Scientist: Our target is a cyclic nucleotide-binding protein from Chloroflexota, and the binder is an 86-residue minibinder.

The target sequence is: MNSSVIAVLRRVDIFAGLNDLELSQIAQLCKVAKAKKGQIIFREDSDGDDLYVVHDGAVEIQVQTRGSDGQHRLSTINTAYEGQAFGEIAMLGGGSRSATAVASMNPTTLLVINGPELSTLCDTNTAIGYRIMRNFINDMIYKLRSASLLLRGHIKWQDNQLSQID

The starting design is: SSDEMDEDDFRLLFEEARKLFRMIGDEEAARKLSDPFVERFISQLREYRAEGRSLKEHMVDFHEEVKKSPEYSDGVDLFFIFLLAS

The predicted pose of the binder on its target:
């Protein structure tokens, strides 16, 4: 379990630069979960403080966005594939989920990492904590660039709605 | 300190978001993610840290303030939704 888990964790961007001893400490906080395509891992507005790594399969991250008539629609803003984390904002604090995570492949196998325990590890081992926090910001930048199609779609929608000058 | 480095990382994040909005043609969102806006985010982050409050709590509260402010636009709102959905 731990050696297989460490191999997966070594590929995760938020854990980049951690050595195998440091990764083994994180691996001790991991549990394995399986999901079928369409299974909801967590829902927007539910409470939760776990973060996840995709071991195998894929998970779509969906948020409600406001449509033109005030109707909400679900938009997939990111898909996490093997070696990618999701729900990692739980490292920054518990509380309500700001997105719905849905398994999009059958099977999907996840590593589940307790957010409070990871946060405690980061607080007590400041070398691990510093590196993970730096990686978290860089991962947010990477994911933002990768979501540019969704942002372009948003801009197109705005332009189409407000053309009344002519 | 690590707090100061985190602050510069957030400044970089907002700079990259501003560039992205310009690239896709949302000049309103790019203007609203101004240097004063970013420094207000950072200043509030420092206050939350001094009070022992989490970064996530800060981001949620700041997003709610933006929704009620002149800095609101659909683009800026979507940016915070994206960050919080991570």
């Amino acid at each position: 379990m731990n050696s297989s888990v460490i191999a997966v964790l070594r590929r995760v961007d938020i854990f980049a630069g951690l050595n195998d001893l440091e990764l083994s400490q994180i691996a001790q906080l991991c549990k394995v979960a399986k999901a079928k395509k369409g299974q909801i891992i967590f829902r927007e507005d539910s409470d939760g403080d776990d973060l996840y790594v995709v071991h195998d399969g894929a998970v779509e991250i969906q948020v409600q966005t406001r449509g033109s008539d005030g109707q909400h629609r679900l938009s997939t803003i990111n898909t996490a594939y093997e070696g990618q984390a999701f729900g990692e904002i739980a490292m920054l604090g518990g509380g309500s989920r700001s997105a719905t995570a849905v398994a999009s492949m059958n099977p999907t196998t996840l590593l589940v990492i307790n957010g409070p325990e990871l946060s405690t590890l980061c607080d007590t081992n400041t070398a691990i904590g510093y590196r993970i926090m730096r990686n978290f910001i860089n991962d947010m930048i990477y994911k933002l660039r990768s979501a540019s199609l969704l942002l372009r779609g948003h801009i197109k929608w705005q332009d189409n709605q407000l053309s009344q000058i002519d | 300190s690590s707090d100061e480095m985190d602050e510069d990382d957030f400044r970089l994040l907002f700079e990259e978001a501003r560039k992205l909005f310009r690239m896709i043609g949302d000049e309103e969102a790019a203007r609203k993610l101004s240097d004063p806006f970013v420094e207000r985010f950072i200043s509030q982050l420092r206050e939350y840290r001094a009070e022992g409050r989490s970064l996530k709590e800060h981001m949620v509260d700041f997003h709610e303030e933006v929704k009620k402010s002149p800095e609101y636009s659909d683009g800026v709102d979507l940016f915070f939704i994206f960050l919080l959905a991570s």

What is the site like?

Colleague: It is largely helical, with strands and loops alongside. Target I89, L92, M133, I137, M140, I141 and L144 offer hydrophobic surface, with charges at R134 and R145. All the structures and binding effects here come from computation rather than measurement.

Scientist: We begin with L20G and S86T. Binder L20 rests against target L144 and S148, while binder S86 makes backbone hydrogen bonds with target G87 and E88. What happens?

Colleague: The variant is a much poorer predicted binder, with no reliable placement on the target. Glycine probably costs both packing and helix stability, though threonine may contribute. The start remains our working design, the one we mutate.

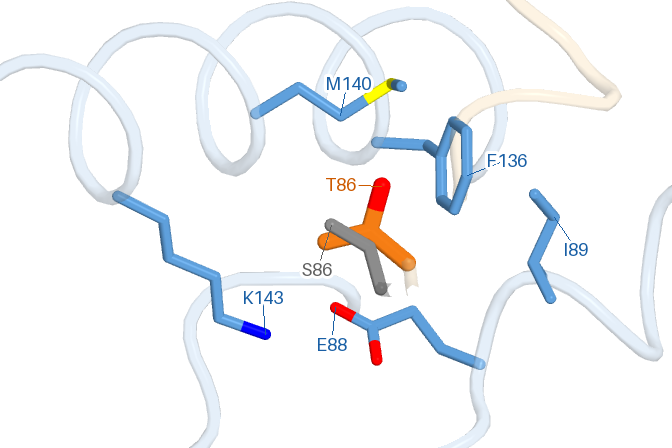
S86T overlaid on the starting pose near target E88, M140 and K143, with the old side chain gray, the new one orange and target residues blue. Throughout, dashed lines are the polar contacts of just the one model drawn; the description keeps to bonds found in a majority of the models.

Scientist: What about A17L with K56S? Binder A17 grazes target L144. Binder K56 lies against target I89, L92 and G93, and hydrogen-bonds to the target backbone at L92 and S96.

Colleague: That variant is predicted to bind far more weakly. Its contacts are uncertain, but serine may lack lysine's reach, or leucine may crowd its neighbors.

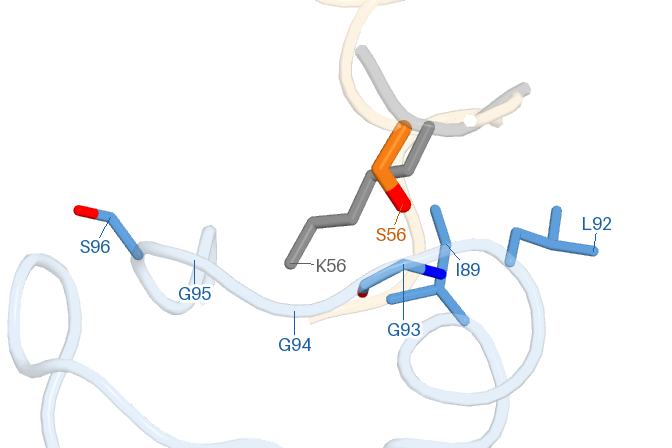
K56S overlaid near target I89, L92, G93 and S96.

Scientist: And D6P with L20F? Binder D6 only brushes target M133, and binder L20 again starts against target L144 and S148.

Colleague: The pair is predicted to destabilize the complex greatly, leaving no trustworthy arrangement. Proline could disrupt the binder's first helix, and phenylalanine could be too bulky.

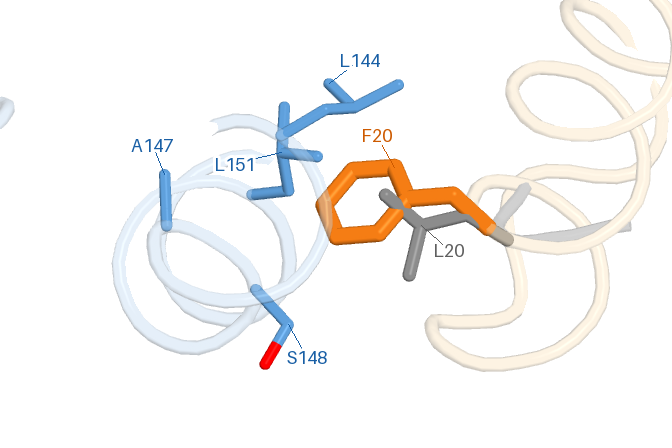
L20F overlaid near target L144, A147, S148 and L151.

Scientist: Next come F10Y and L84F. Binder F10 contacts target I137, and binder L84 lightly touches target I89 and S98.

Colleague: This is a far poorer predicted binder, and its position is unresolved. Burying tyrosine's hydroxyl may be costly, or the new ring at 84 may not fit.

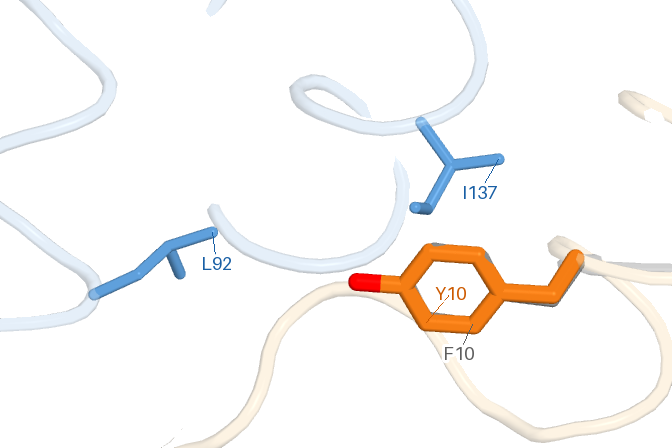
F10Y overlaid near target L92 and I137.

Scientist: What does A85Y do alone? This alanine, in the binder's fifth helix, sits just within reach of target I61, V63, I77, S98 and A99.

Colleague: The variant is predicted to bind much more weakly, without a dependable bound structure. Those neighbors probably leave room for a methyl group but not a ring.

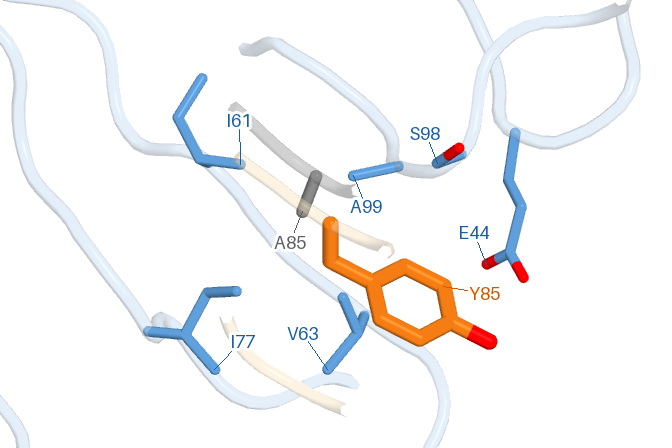
A85Y among target I61, V63, I77, S98 and A99.

Scientist: How about E16F with L83T? Binder E16 touches target I141 and forms a salt bridge with target R145, while binder L83 meets target M140.

Colleague: Together they are predicted to destabilize the complex severely. No clear interface emerges. Losing the charge pair could matter, as could putting a short, polar threonine against methionine.

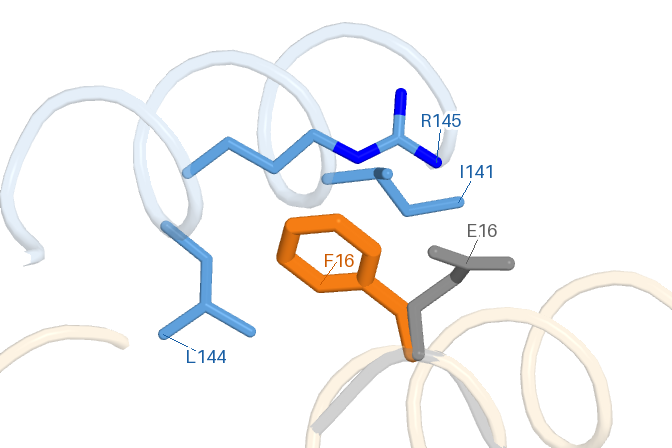
E16F overlaid near target I141, L144 and R145.

Scientist: And A85V, at the alanine that skims target I61, V63, I77, S98 and A99?

Colleague: It makes a much poorer predicted binder, with no convincing placement. Since valine and tyrosine both fare badly, space here seems tight. Valine also suits helices less well than alanine.

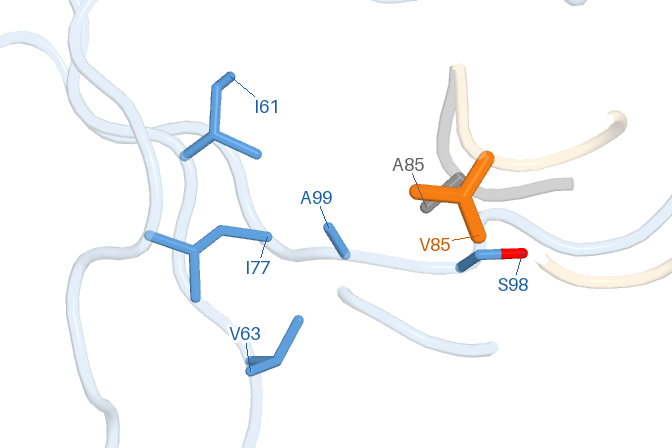
A85V among target I61, V63, I77, S98 and A99.

Scientist: Now take D74T with L78Y, in the same helix. Binder D74 has no consistent target partner, and binder L78 leans on target L151.

Colleague: The variant is predicted to bind about as tightly, so neither mutation is kept. Binder T74 hydrogen-bonds to target D159, and binder Y78 reaches target I77 as well as L151. Perhaps the cost of stripping water from polar groups offsets the added contacts.

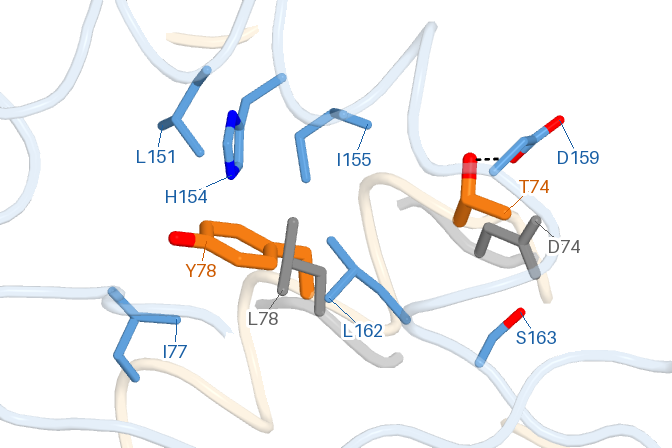
L78Y and D74T near target I77, L151 and D159.

Scientist: What of S54M with K56I? Both original residues hydrogen-bond to the backbone of target L92, and the lysine also contacts target I89, G93 and S96.

Colleague: This variant is predicted to bind far more weakly, and its contacts cannot be assigned. Both variants replacing binder K56 suffer, which suggests its long, flexible side chain matters, but each carries another mutation.

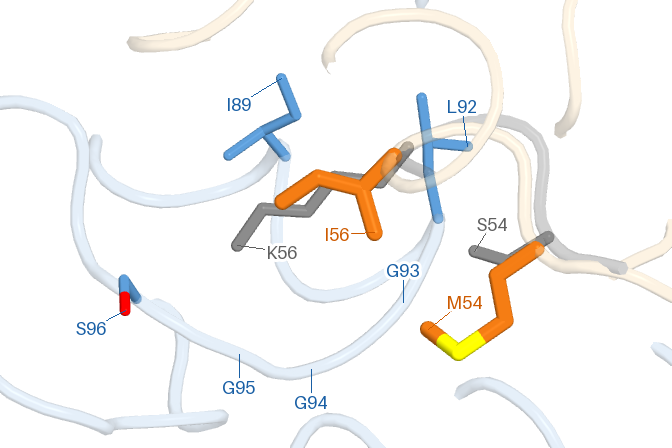
K56I and S54M overlaid near target I89, L92, G93 and S96.

Scientist: And L13E? Binder L13, in the first helix, sits against target M140 and I141.

Colleague: It is predicted to destabilize the complex sharply. No reliable geometry remains, probably because glutamate puts a charge against hydrophobic surface.

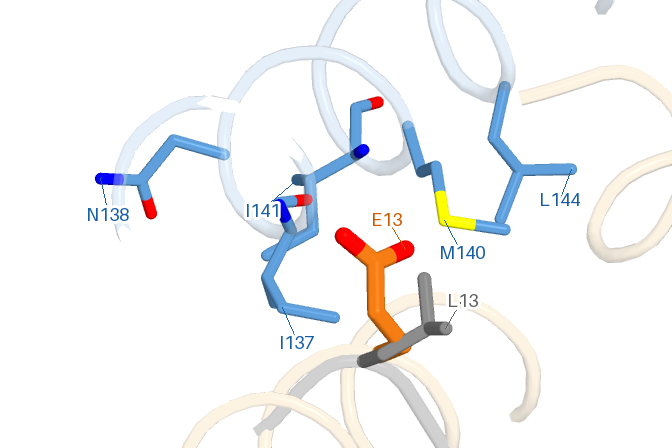
L13E overlaid near target I137, M140, I141 and L144.

Scientist: What about L83F, at the leucine touching target M140?

Colleague: The result is a much poorer predicted binder whose placement is uncertain. Phenylalanine is hydrophobic too, so leucine's size and shape probably matter.

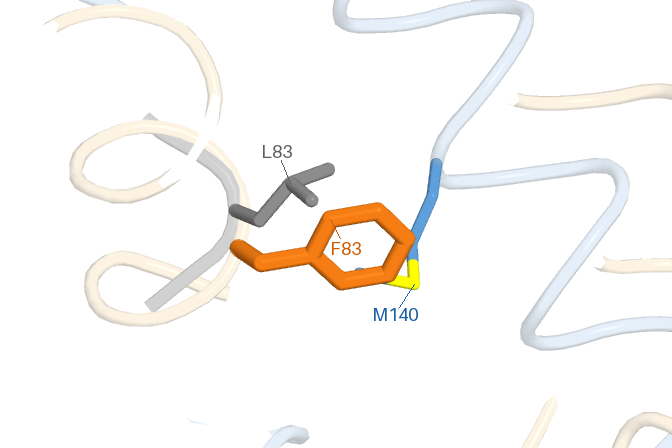
L83F overlaid beside target M140.

Scientist: Then D8L, in the first helix? Binder D8 makes no lasting contact with the target.

Colleague: This variant is predicted to bind more tightly and becomes the working design. Binder L8 has no steady partner either. Elsewhere, binder D6 settles against target M133, and binder F82 trades target K143 for L150. These contacts don't clearly explain the gain; leucine may steady the helix by relieving an acidic stretch.

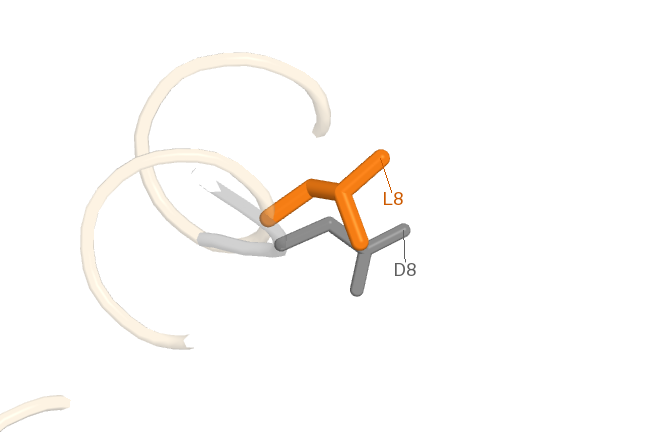
D8L, with no target residue near enough to draw.

Scientist: What does F82V do? In the working design, binder F82 contacts target I77, L144, A147 and L150.

Colleague: It gives a far better predicted binder and is carried forward. Binder V82 rests on target K143 and L144, and the binder shifts. Its M5 and D9 now meet target M133, and its L12 meets target I137. Binder M5, D6 and D9 let go of target Y130, M133 and I137, respectively. Removing the ring may let the whole binder seat more comfortably.

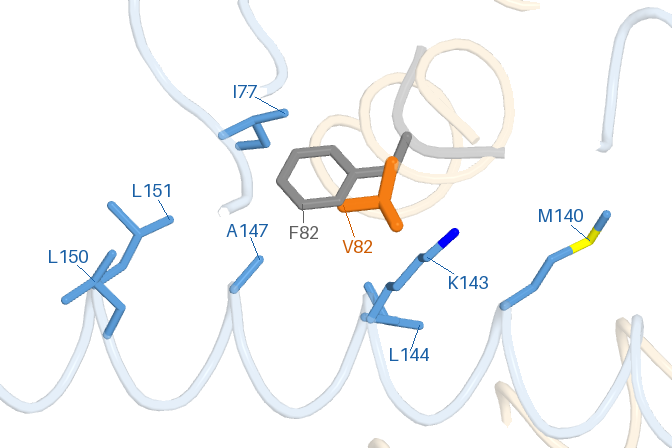
F82V near target I77, K143, L144, A147 and L150.

Scientist: How about D9F with M23E? Binder D9 touches target M133 and forms a salt bridge with target R134, while binder M23 scarcely reaches target R145.

Colleague: The pair is predicted to stabilize the complex, and both join the working design. Binder F9 gives up the salt bridge but nestles against target L92, M133, I137 and M140, while binder E23 pairs with the charge of target R145. Binder S1, L8 and L13 gain contacts with target S119, M133 and I137, respectively. Hydrophobic burial, the new salt bridge or both could be responsible.

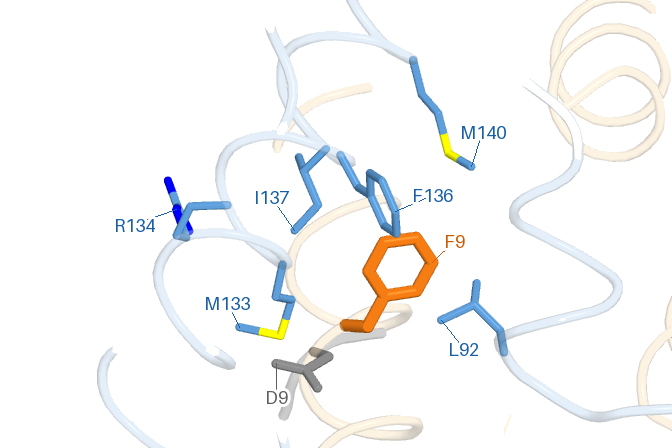
D9F near target L92, M133, R134, I137 and M140.

Scientist: And M59I with S73D? Binder M59, in the fourth helix, touches target I89, and binder S73 sits in a loop with no regular target contact.

Colleague: Predicted binding is essentially unchanged, so the working design stays. Binder I59 still meets target I89, suggesting either hydrophobic side chain serves. Binder L55 gains a backbone hydrogen bond with target G93 and binder L84 packs against target S98, but binder K56 loses contacts with target S96 and R97. These changes may cancel.

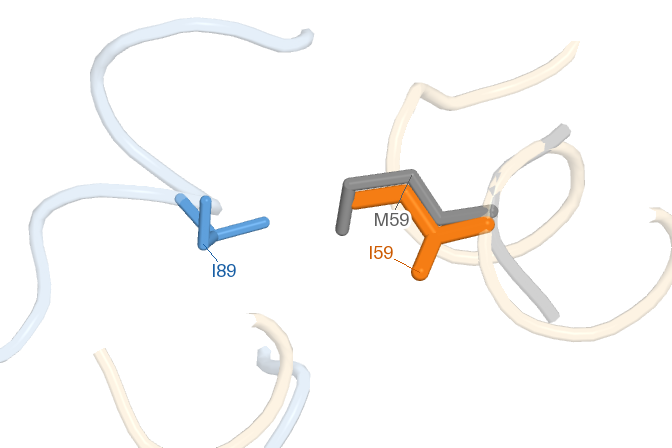
M59I beside target I89.

Scientist: Which design comes out best overall?

Colleague: The one carrying D8L, D9F, M23E and F82V. It is a far better predicted binder than the start, with a confidently modelled interface.

Its sequence is: SSDEMDELFFRLLFEEARKLFREIGDEEAARKLSDPFVERFISQLREYRAEGRSLKEHMVDFHEEVKKSPEYSDGVDLFFIVLLAS

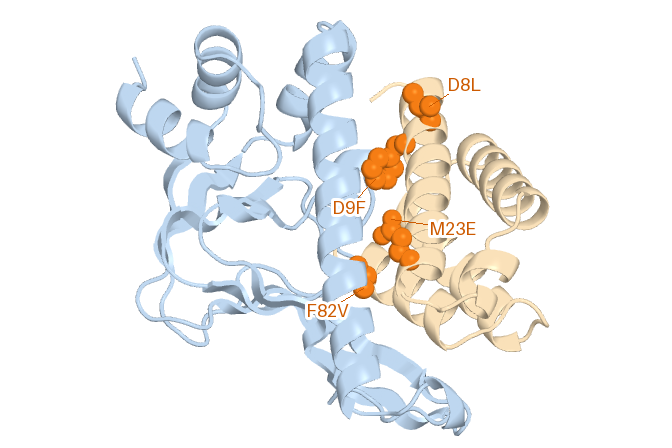
The final complex, with the target pale blue, the binder pale orange and the side chains changed from the start as orange spheres.

Scientist: So what does this target want from a binder?

Colleague: The predictions favor hydrophobic side chains fitted along the target's helical surface from M133 to L144. Binder F9, L12, L13 and L20 supply them from the first helix, and L78, F79, V82 and L83 from the fifth. Around them, binder E23 pairs with target R145, binder K56 reaches target D45 and S96, and binder S86 bonds to the backbone of target G87 and E88.

Single mutations give the clearest advice: prefer valine to phenylalanine at binder position 82 and leucine to aspartate at 8, and keep alanine at 85 and leucine at 13 and 83. Avoid a negative charge at 13 and extra bulk at 83 or 85. Binder F9, L20, E23 and K56 also look worth keeping, though they change only in paired mutations, so their individual worth is less certain.